# Tuning a Nanobody Against a Sel1 Repeat Protein

The target is a Sel1 repeat family protein from Hyphomicrobiales, and the sequence used here may be only one domain of it. Sel1 repeats are short helical units that often serve as surfaces for contact with other proteins.

Target sequence: MIRSATLPRPAVEKGTSAEMLFHLGMMYRLGREVERNYVTAHKWFNIAALKGSHEARRCRCEISREMTAPEIAEAQRQARDWISLH

The binder is a nanobody, a single antibody domain that reaches its target mainly through three loops, CDR1, CDR2 and CDR3. Its residues are numbered sequentially along the chain.

Starting design: QVQLQESGGGSVQAGGSLRLSCVASGSISDILKTDWYRQAPGKQRELVAGIPIDGSTVYGDFVKGRFTISRDNAKNTVYLQMDSLKPEDTAVYYCAARVAVSPRGTEKYWGHGTQVTVSS

Computed backbone of the complex, before any changes:
């Protein structure tokens, strides 16, 4: 159901390239102009890897070694949620 | 290469509102995050608000809920709604964009700025 006000669509959509999603993951991994967040980084690397990014798959593995199992599970859940909505 | 053009600046009395616009052109699909910065004379440039492509907005501490950043993808425009303006908000406001320029590199592009003046 769409509310009365026109809501802007998120810029990250199904068509967003794997390369762009990889860069988004790196932004959160490094804390570049956003607060560092490995859960969010892992989410975007996961989605980028599914779209064919080899760099994202490698980076996902690298940061997973520094994450707890609950953090990884949450990142995977967020990735599944994003995919189901897009 | 990305070009950024700000508009909407001007003079307003304290308590007033302004809406700034930043229109992007060029390689706009490569923009990762768009920001508003401000710089008053003799002060360092400081982040006002930012909106990454995933939509998770950030704000400088001094904003305290008075400003709202938003994006209209159809117009390639990022807005800064500034409410409850104070004289200390007087500054040049700059649009900036973080852009993917290679598989592993990003660069930051800046607009020319728009003056905001808030009088008592």
């Amino acid at each position: 159901m769409i509310r009365s006000a026109t809501l802007p669509r998120p810029a990250v959509e199904k068509g967003t390239s794997a390369e762009m999603l990889f860069h988004l993951g790196m932004m959160y991994r490094l804390g570049r102009e956003v607060e560092r967040n490995y859960v969010t980084a892992h989410k975007w690397f996961n989605i980028a890897a599914l779209k064919g990014s080899h760099e994202a798959r490698r980076c996902r593995c690298e940061i997973s070694r520094e994450m707890t199992a609950p953090e990884i599970a949450e990142a995977q859940r967020q990735a599944r949620d994003w995919i189901s909505l897009h | 290469q990305v070009q950024l053009q700000e508009s909407g600046g001007g003079s307003v009395q304290a308590g007033g509102s302004l809406r700034l616009s930043c229109v992007a052109s060029g390689s706009i699909s490569d923009i990762l995050k768009t920001d508003w910065y401000r710089q008053a004379p003799g002060k360092q440039r400081e982040l006002v608000a930012g909106i990454p492509i995933d939509g998770s907005t950030v704000y400088g501490d001094f904003v305290k809920g008075r400003f709202t950043i938003s994006r209209d993808n159809a117009k390639n425009t990022v807005y800064l709604q500034m409410d409850s303006l104070k004289p200390e908000d007087t500054a040049v406001y700059y649009c900036a964009a973080r852009v993917a320029v290679s598989p592993r590199g990003t660069e930051k592009y800046w607009g020319h700025g728009t003056q905001v003046t808030v009088s008592s």

The site combines a greasy helical surface with charged edges. Target helices supply Met20, His23, Leu24, Met27, Tyr28 and Trp44, along with the charged Glu55 and Arg58. Target loops add Ala11, Val12, Glu33 and Val34. In the starting design, binder Leu32 covers Met20, His23 and Met27, while binder Asp54 hydrogen-bonds to Tyr28 and Trp44. Binder Arg98 and Lys108 both form salt bridges with Glu33.

Both the complexes and their binding outcomes are computed from models of target and binder together; neither is measured. Each trial below applies its mutations to the running best, which is the starting design at first.

## Trial 1: Asp30Val, Arg104Tyr, Lys108Phe

Problem: What happens when three charged binder residues, one in CDR1 and two in CDR3, become Val30, Tyr104 and Phe108?

Solution: Predicted affinity decreases sharply, so the running best stays the starting design. There, Asp30 only grazes Met20, Arg104 pairs with Glu55 while sitting near the like charge of Arg58, and Lys108 pairs with Glu33. The model finds no dependable placement for the variant, so its new contacts cannot be read. One plausible factor is that Phe108 has no charge to offer Glu33, but the three mutations are not separated.

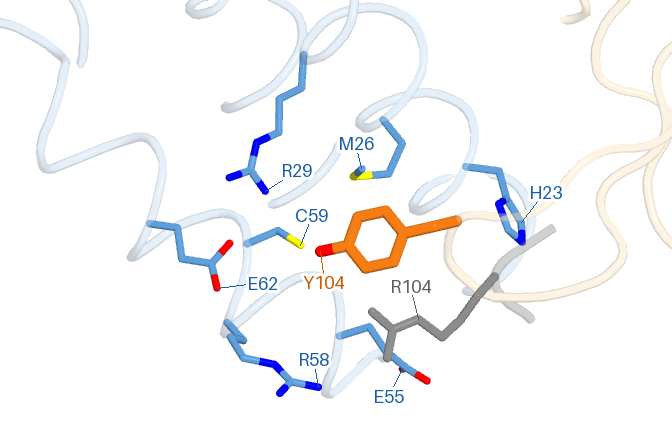
Close-up of Arg104Tyr, with the old side chain gray, the new one orange, and target residues including His23, Glu55 and Arg58 blue. The close-ups each come from a single predicted structure, whose polar contacts are dashed; the description keeps to bonds found in a majority of the models.

## Trial 2: Asp54Trp, Ser102Leu, Pro103Gln

Problem: Can CDR2 take a large aromatic ring at position 54 while CDR3 changes to Leu102 and Gln103?

Solution: Predicted affinity decreases sharply, and the running best is unchanged. In it, Asp54 touches Leu24, Tyr28 and Trp44 and hydrogen-bonds to the last two, while the backbones of Ser102 and Pro103 hydrogen-bond to His23. With the variant, no placement on the target is reliable. Tryptophan is far bulkier than aspartate and may not fit in its place, though the CDR3 mutations could be equally to blame.

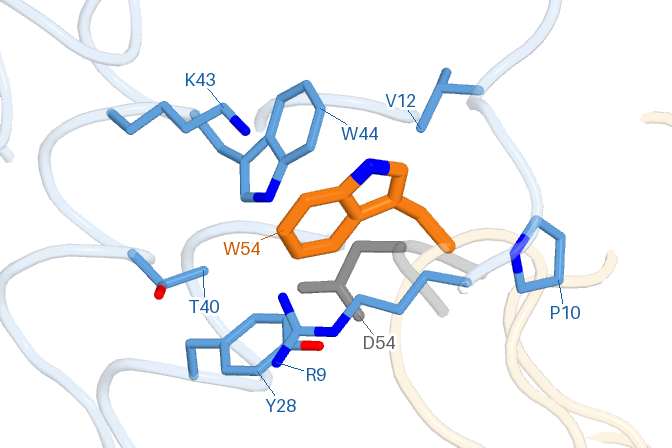
Close-up of Asp54Trp with target residues including Val12, Tyr28 and Trp44.

## Trial 3: Asp54Ser, Ser102Gly, Arg104Gln

Problem: What if position 54 becomes a small polar serine instead, alongside Gly102 and Gln104 in CDR3?

Solution: Again predicted affinity decreases sharply, and the starting design remains the running best. The residues replaced are Asp54, with its bonds to Tyr28 and Trp44, Ser102, with its backbone bond to His23, and Arg104, with its salt bridge to Glu55. Gln104 is uncharged and cannot rebuild that salt bridge. How much this matters is unclear, because the modelled pose is untrustworthy and the mutations come as a group.

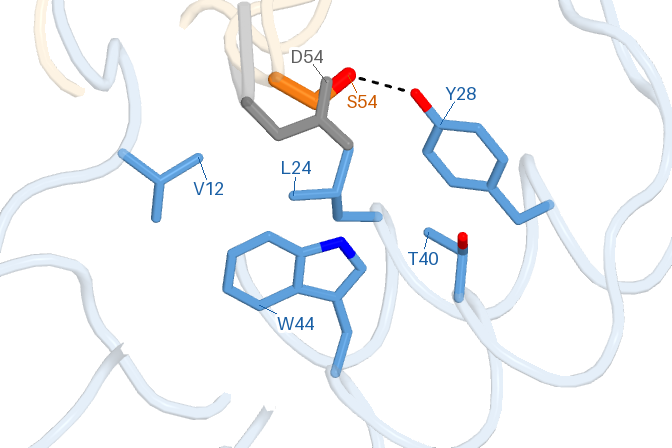
Close-up of Asp54Ser with target residues Val12, Leu24, Tyr28, Thr40 and Trp44.

## Trial 4: Pro52Leu

Problem: How does the interface respond when Pro52, in CDR2, becomes leucine and nothing else changes?

Solution: Predicted affinity increases, and this variant becomes the running best. Pro52 makes only glancing contact with Met27, Tyr28 and Val34. Leu52 settles firmly against Tyr28 and Val34, although the neighbouring Lys33 gives up its own contact with Val34. The likely reason is that leucine offers a nonpolar side chain that suits this mostly greasy patch. As a single mutation, the gain belongs to Leu52.

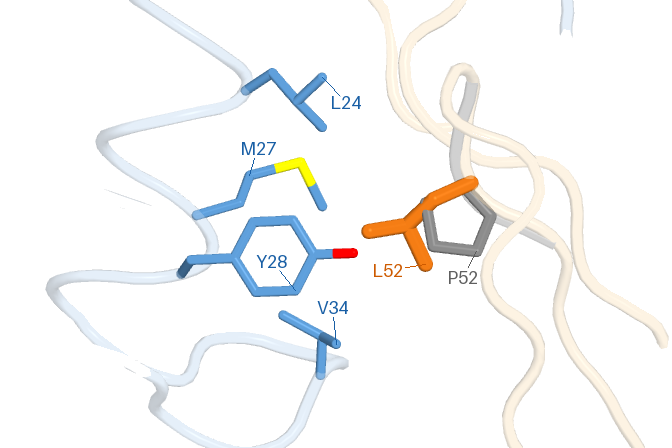
Close-up of Pro52Leu with target residues Leu24, Met27, Tyr28 and Val34.

## Trial 5: Gly105Tyr

Problem: Does a tyrosine at position 105 of CDR3, where glycine has no side chain, find something to hold?

Solution: Predicted affinity is essentially unchanged, so the Leu52 design is still the running best. Gly105 lies at the margin of His23, and Tyr105 does little more there. Around it, Pro103 comes to rest on Glu19, Thr106 on His23, and Arg104 is no longer close to the like charge of Arg58. These small shifts bring no predicted benefit, perhaps because the added ring itself gains so little contact.

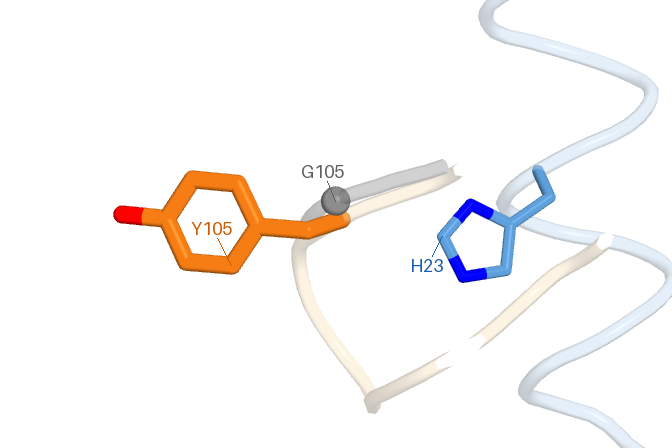
Close-up of Gly105Tyr with target residue His23.

## Trial 6: Asp35Thr, Arg98Tyr, Pro103His

Problem: Asp35 in CDR1 sits close to the like charge of Glu33. What follows from replacing it with threonine, together with Tyr98 and His103 in CDR3?

Solution: Predicted affinity decreases sharply, and the running best stands. Thr35 removes the like charge but has no steady contact with the target. Tyr98 lies against Met27, where Arg98 had formed a salt bridge with Glu33. His103 keeps the backbone bond to His23 and adds contact with Glu55, and Lys33 now pairs with Glu33. These contacts do not account for so large a fall, and the trial cannot say which mutation causes it.

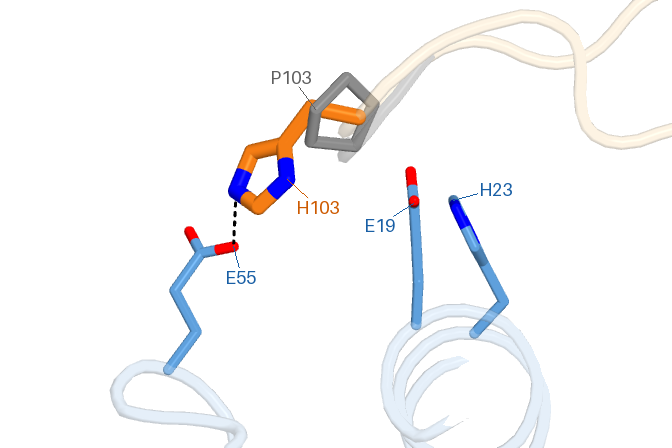
Close-up of Pro103His with target residues Glu19, His23 and Glu55.

## Trial 7: Arg98Leu, Ser102Gly, Pro103Ile

Problem: Can CDR3 carry Leu98, Gly102 and Ile103 in place of arginine, serine and proline?

Solution: Predicted affinity increases, and the triple variant becomes the running best. Arg98 loses its salt bridge with Glu33, but Leu98 packs against Met27 and Glu33, and Lys33 takes up a salt bridge with Glu33. Gly102 and Ile103 keep the backbone bonds to His23, and Ile103 also reaches Glu55. Elsewhere, Leu52 gains Met27 and Asn73 bonds to Glu13, while Ile53 loses its contacts with Val12. A nonpolar Leu98 beside Met27 is a sensible partial reason, but the gain belongs to the group.

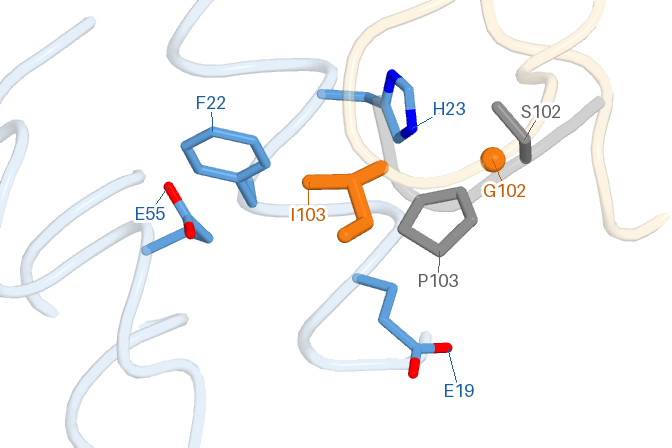
Close-up of Pro103Ile and Ser102Gly with target residues Glu19, Phe22, His23 and Glu55.

## Trial 8: Ile103Leu

Problem: Does the branching of the side chain at position 103 in CDR3 matter, with leucine in place of isoleucine?

Solution: Predicted affinity barely moves, and the running best keeps Ile103. Both residues lie against Glu55 and hold the backbone bond to His23; the only recorded loss is Asn73's packing on Glu13. Leucine and isoleucine are similar in size and equally nonpolar, which probably explains the tie.

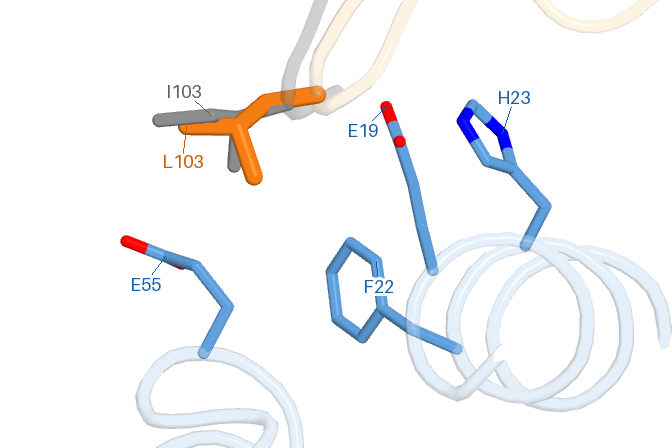
Close-up of Ile103Leu with target residues Glu19, Phe22, His23 and Glu55.

## Trial 9: Leu52Phe, Val101Ile, Gly105Asp

Problem: Would an aromatic ring serve better than leucine at position 52 of CDR2, with Ile101 and Asp105 added in CDR3?

Solution: Predicted affinity decreases sharply, leaving the running best as it is. Phe52 holds on to Met27 and Val34 and adds Glu33, but loses Tyr28. Ile101 has no steady contact, and Asp105 merely skims His23, as Gly105 does. Nearby, Lys33 leaves Met27, and Asp54 loses its hydrogen bond to Trp44. Phe52's greater size may disturb these neighbours, though the grouped mutations keep that uncertain.

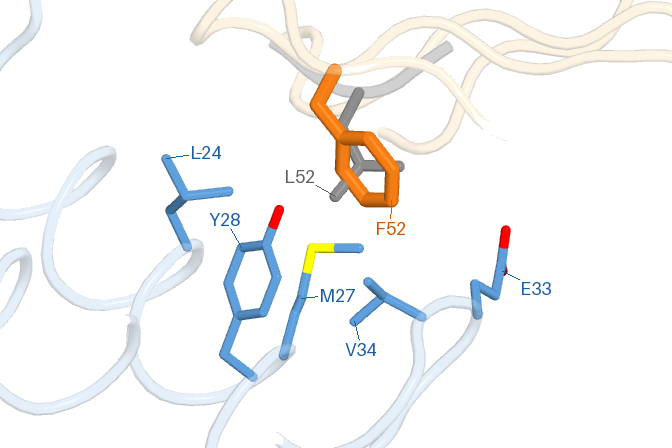
Close-up of Leu52Phe with target residues Leu24, Met27, Tyr28, Glu33 and Val34.

## Trial 10: Ser29Asn, Asp54Leu, Arg104Ser

Problem: Can the binder exchange polar contacts for greasy ones, with Leu54 in CDR2, while CDR1 takes Asn29 and CDR3 takes Ser104?

Solution: Predicted affinity is about level, so the running best is retained. Asn29, like Ser29, only brushes Met20. Leu54 gives up the hydrogen bonds to Tyr28 and Trp44 but packs on Leu24, Trp44 and Trp82. Ser104 loses the salt bridge with Glu55 and most of the contact with Phe22. The whole pose shifts, bringing Leu52 onto Leu24 and Ile53 onto Met20. New nonpolar contacts may offset the lost polar ones.

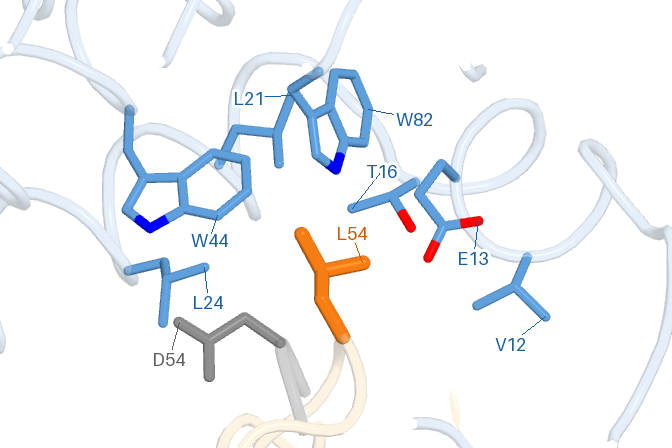
Close-up of Asp54Leu with target residues including Leu24, Trp44 and Trp82.

## Trial 11: Leu52Tyr

Problem: What does tyrosine, a ring with a polar hydroxyl, do on its own at position 52 of CDR2?

Solution: Predicted affinity decreases sharply, and Leu52 stays in the running best. Tyr52 still covers Met27 and Val34, and its side chain gains a hydrogen bond to the backbone of Glu33. It loses Tyr28, however, and Asp54 loses its hydrogen bonds to both Tyr28 and Trp44. The larger ring probably costs more around Asp54 than its new bond returns.

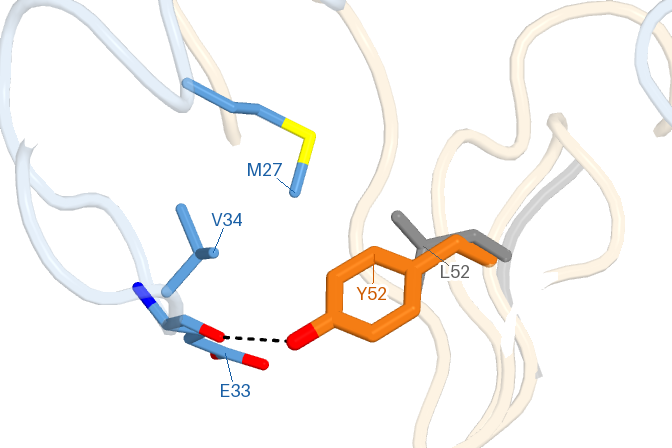
Close-up of Leu52Tyr, the old binder laid onto the new pose, with target residues Met27, Glu33 and Val34.

## Trial 12: Asp30Arg, Ile53Leu, Arg104Tyr

Problem: What if CDR1 gains a positive charge at position 30 while CDR3 gives one up at position 104, with Leu53 in CDR2?

Solution: Predicted affinity increases, and this variant becomes the running best. Asp30 only grazes Met20, whereas Arg30 packs on it and forms a salt bridge with Glu19. Leu53 keeps Leu24 and adds Met20. Tyr104 remains on Phe22, trading the salt bridge with Glu55 for a hydrogen bond to Arg58, and Ile103 now reaches Phe22. Arg30's charge suits Glu19, a likely contributor, but no mutation here is tested alone.

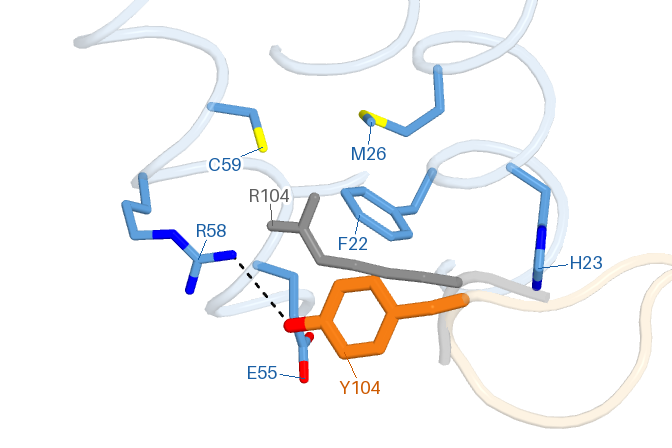
Close-up of Arg104Tyr with target residues including Phe22, Glu55 and Arg58.

## Trial 13: Asp35Glu

Problem: Does a slightly longer acid at position 35 of CDR1 change anything?

Solution: Predicted affinity decreases, though not drastically, and the running best keeps Asp35. Both acids sit near the like charge of Glu33, and no other contact change is recorded. The longer glutamate may press its negative charge nearer to Glu33, but the contacts alone do not show this.

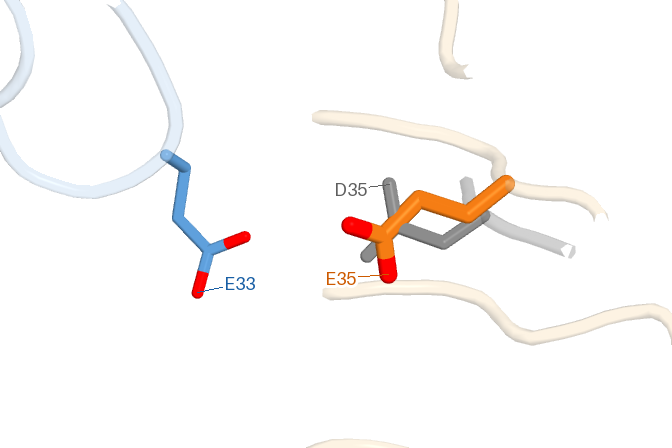
Close-up of Asp35Glu with target residue Glu33.

## Trial 14: Ile31Glu, Lys33Trp, Leu98Lys

Problem: Can the positive charge facing Glu33 move from position 33 in CDR1 to position 98 in CDR3, with Glu31 added in CDR1?

Solution: Predicted affinity decreases sharply, and the running best holds. In it, Ile31 touches Met20 lightly, Lys33 packs on Met27 and pairs with Glu33, and Leu98 packs on both of those residues. The variant has no modelled pose worth interpreting. Lys98 places a charged group where a nonpolar one had met Met27, which may hurt, but the three effects cannot be separated.

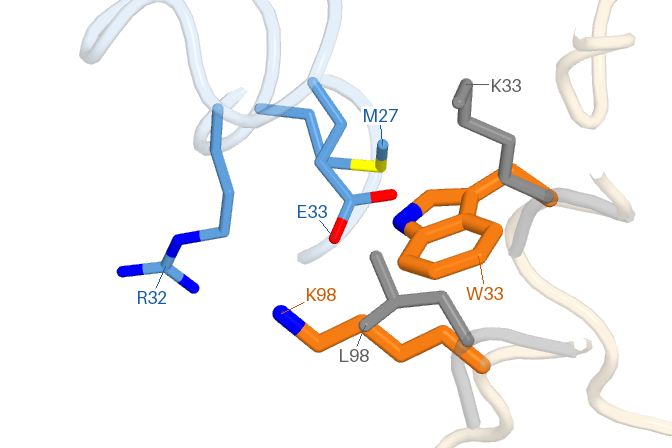
Close-up of Leu98Lys and Lys33Trp, the variant laid onto the earlier design's pose, with target residues Met27, Arg32 and Glu33.

## Trial 15: Asp54Gly, Ile103Phe, Tyr104Phe

Problem: How much rests on the polar groups of Asp54 in CDR2 and Tyr104 in CDR3, if they become glycine and phenylalanine while Phe103 replaces isoleucine?

Solution: Predicted affinity decreases, and the running best is kept. Gly54 has only weak contact with Leu24, Trp44 and Trp82, and the bonds to Tyr28 and Trp44 vanish. Phe103 loses the backbone bond to His23 and its firm packing. Phe104 stays on Phe22 and gains a backbone bond to Arg32, but without a hydroxyl it cannot replace Tyr104's bond to Arg58. Lost polar contacts probably contribute, in shares that remain unknown.

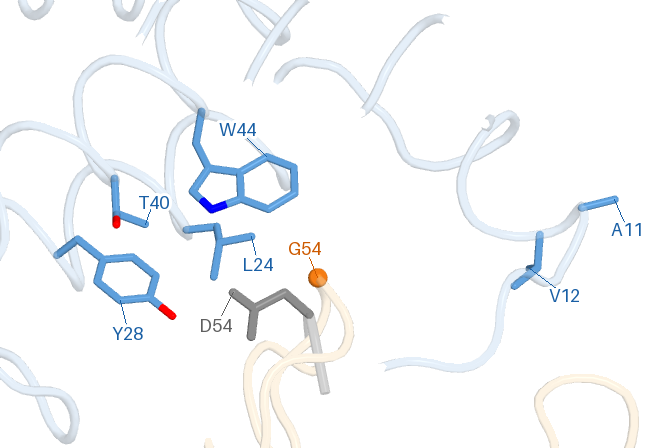
Close-up of Asp54Gly with target residues including Leu24, Tyr28 and Trp44.

## Trial 16: Gly102Tyr

Problem: Is there room for a large side chain at position 102 of CDR3?

Solution: Predicted affinity decreases, and Gly102 stays in the running best. Tyr102 retains the backbone bond to His23, but the adjacent Ile103 loses its packing on Phe22. The bulk of tyrosine may push its neighbour out of place.

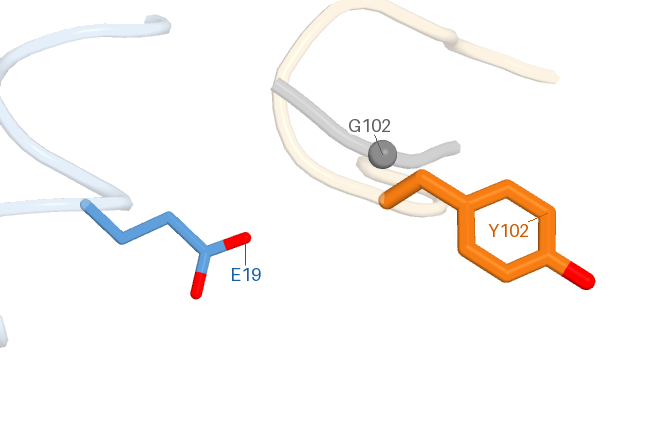
Close-up of Gly102Tyr with target residue Glu19.

## Trial 17: Leu53Val, Ser56Asn, Gly105Ala

Problem: Do three modest changes, Val53 and Asn56 in CDR2 and Ala105 in CDR3, improve the fit?

Solution: Predicted affinity is practically the same, so the running best does not change. Val53 leaves Met20 but packs on Ala11, Val12 and Leu24, with backbone bonds to the first two. Asn56 keeps the hydrogen bond to Tyr28, and Ala105 still makes only slight contact with His23. Arg30 and Ala100 lose Met20, while Arg71 and Asn73 gain bonds to the backbones of Arg9 and Pro10. Gains and losses appear to balance.

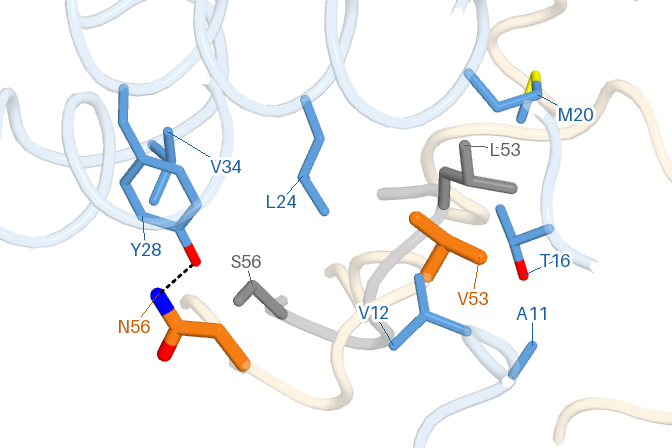
Close-up of Leu53Val and Ser56Asn with target residues including Ala11, Val12, Met20 and Tyr28.

## The Overall Best

The best design overall is the variant from trial 12. Its predicted affinity is far higher than that of the starting design, and its modelled interface is confident. Whether it binds in reality is unknown.

Final design: QVQLQESGGGSVQAGGSLRLSCVASGSISRILKTDWYRQAPGKQRELVAGILLDGSTVYGDFVKGRFTISRDNAKNTVYLQMDSLKPEDTAVYYCAALVAVGIYGTEKYWGHGTQVTVSS

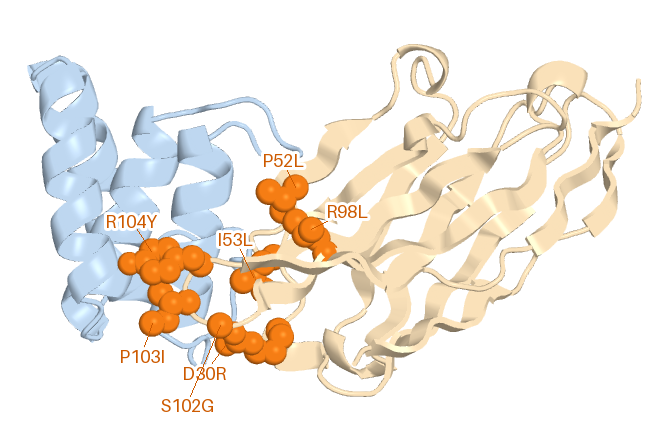
The whole final complex, target pale blue and binder pale orange, with the side chains that differ from the start shown as orange spheres.

## What This Target Wants From a Binder

The predictions favor a nonpolar core with well-placed charges at its edges. In CDR2, position 52 has the clearest evidence: leucine alone improves on proline, and tyrosine alone is much worse than leucine. Phenylalanine also appears there only in a group that falls sharply, so aromatic rings are best avoided. At position 53, leucine or valine can meet the nonpolar surface around Leu24.

In CDR3, leucine at position 98 suits Met27, though its benefit is seen only within a group. Position 103 favors a medium-sized nonpolar side chain, with isoleucine and leucine equivalent in a direct swap. Position 102 favors glycine over tyrosine. Position 105 gains nothing from tyrosine, and small residues suffice.

For charge, the predictions favor a positive residue at position 30 to meet Glu19, and lysines at 33 and 108 to meet Glu33, although none of these is tested alone. At position 35, extending the acid toward Glu33 is unfavorable. Asp54 is worth keeping for its bonds to Tyr28 and Trp44, but Leu54 appears in a group that holds level, so it is not proven essential. Tyr104 can contact Phe22 and Arg58, yet it appears in both a group that gains and one that falls, so its value seems to depend on its surroundings.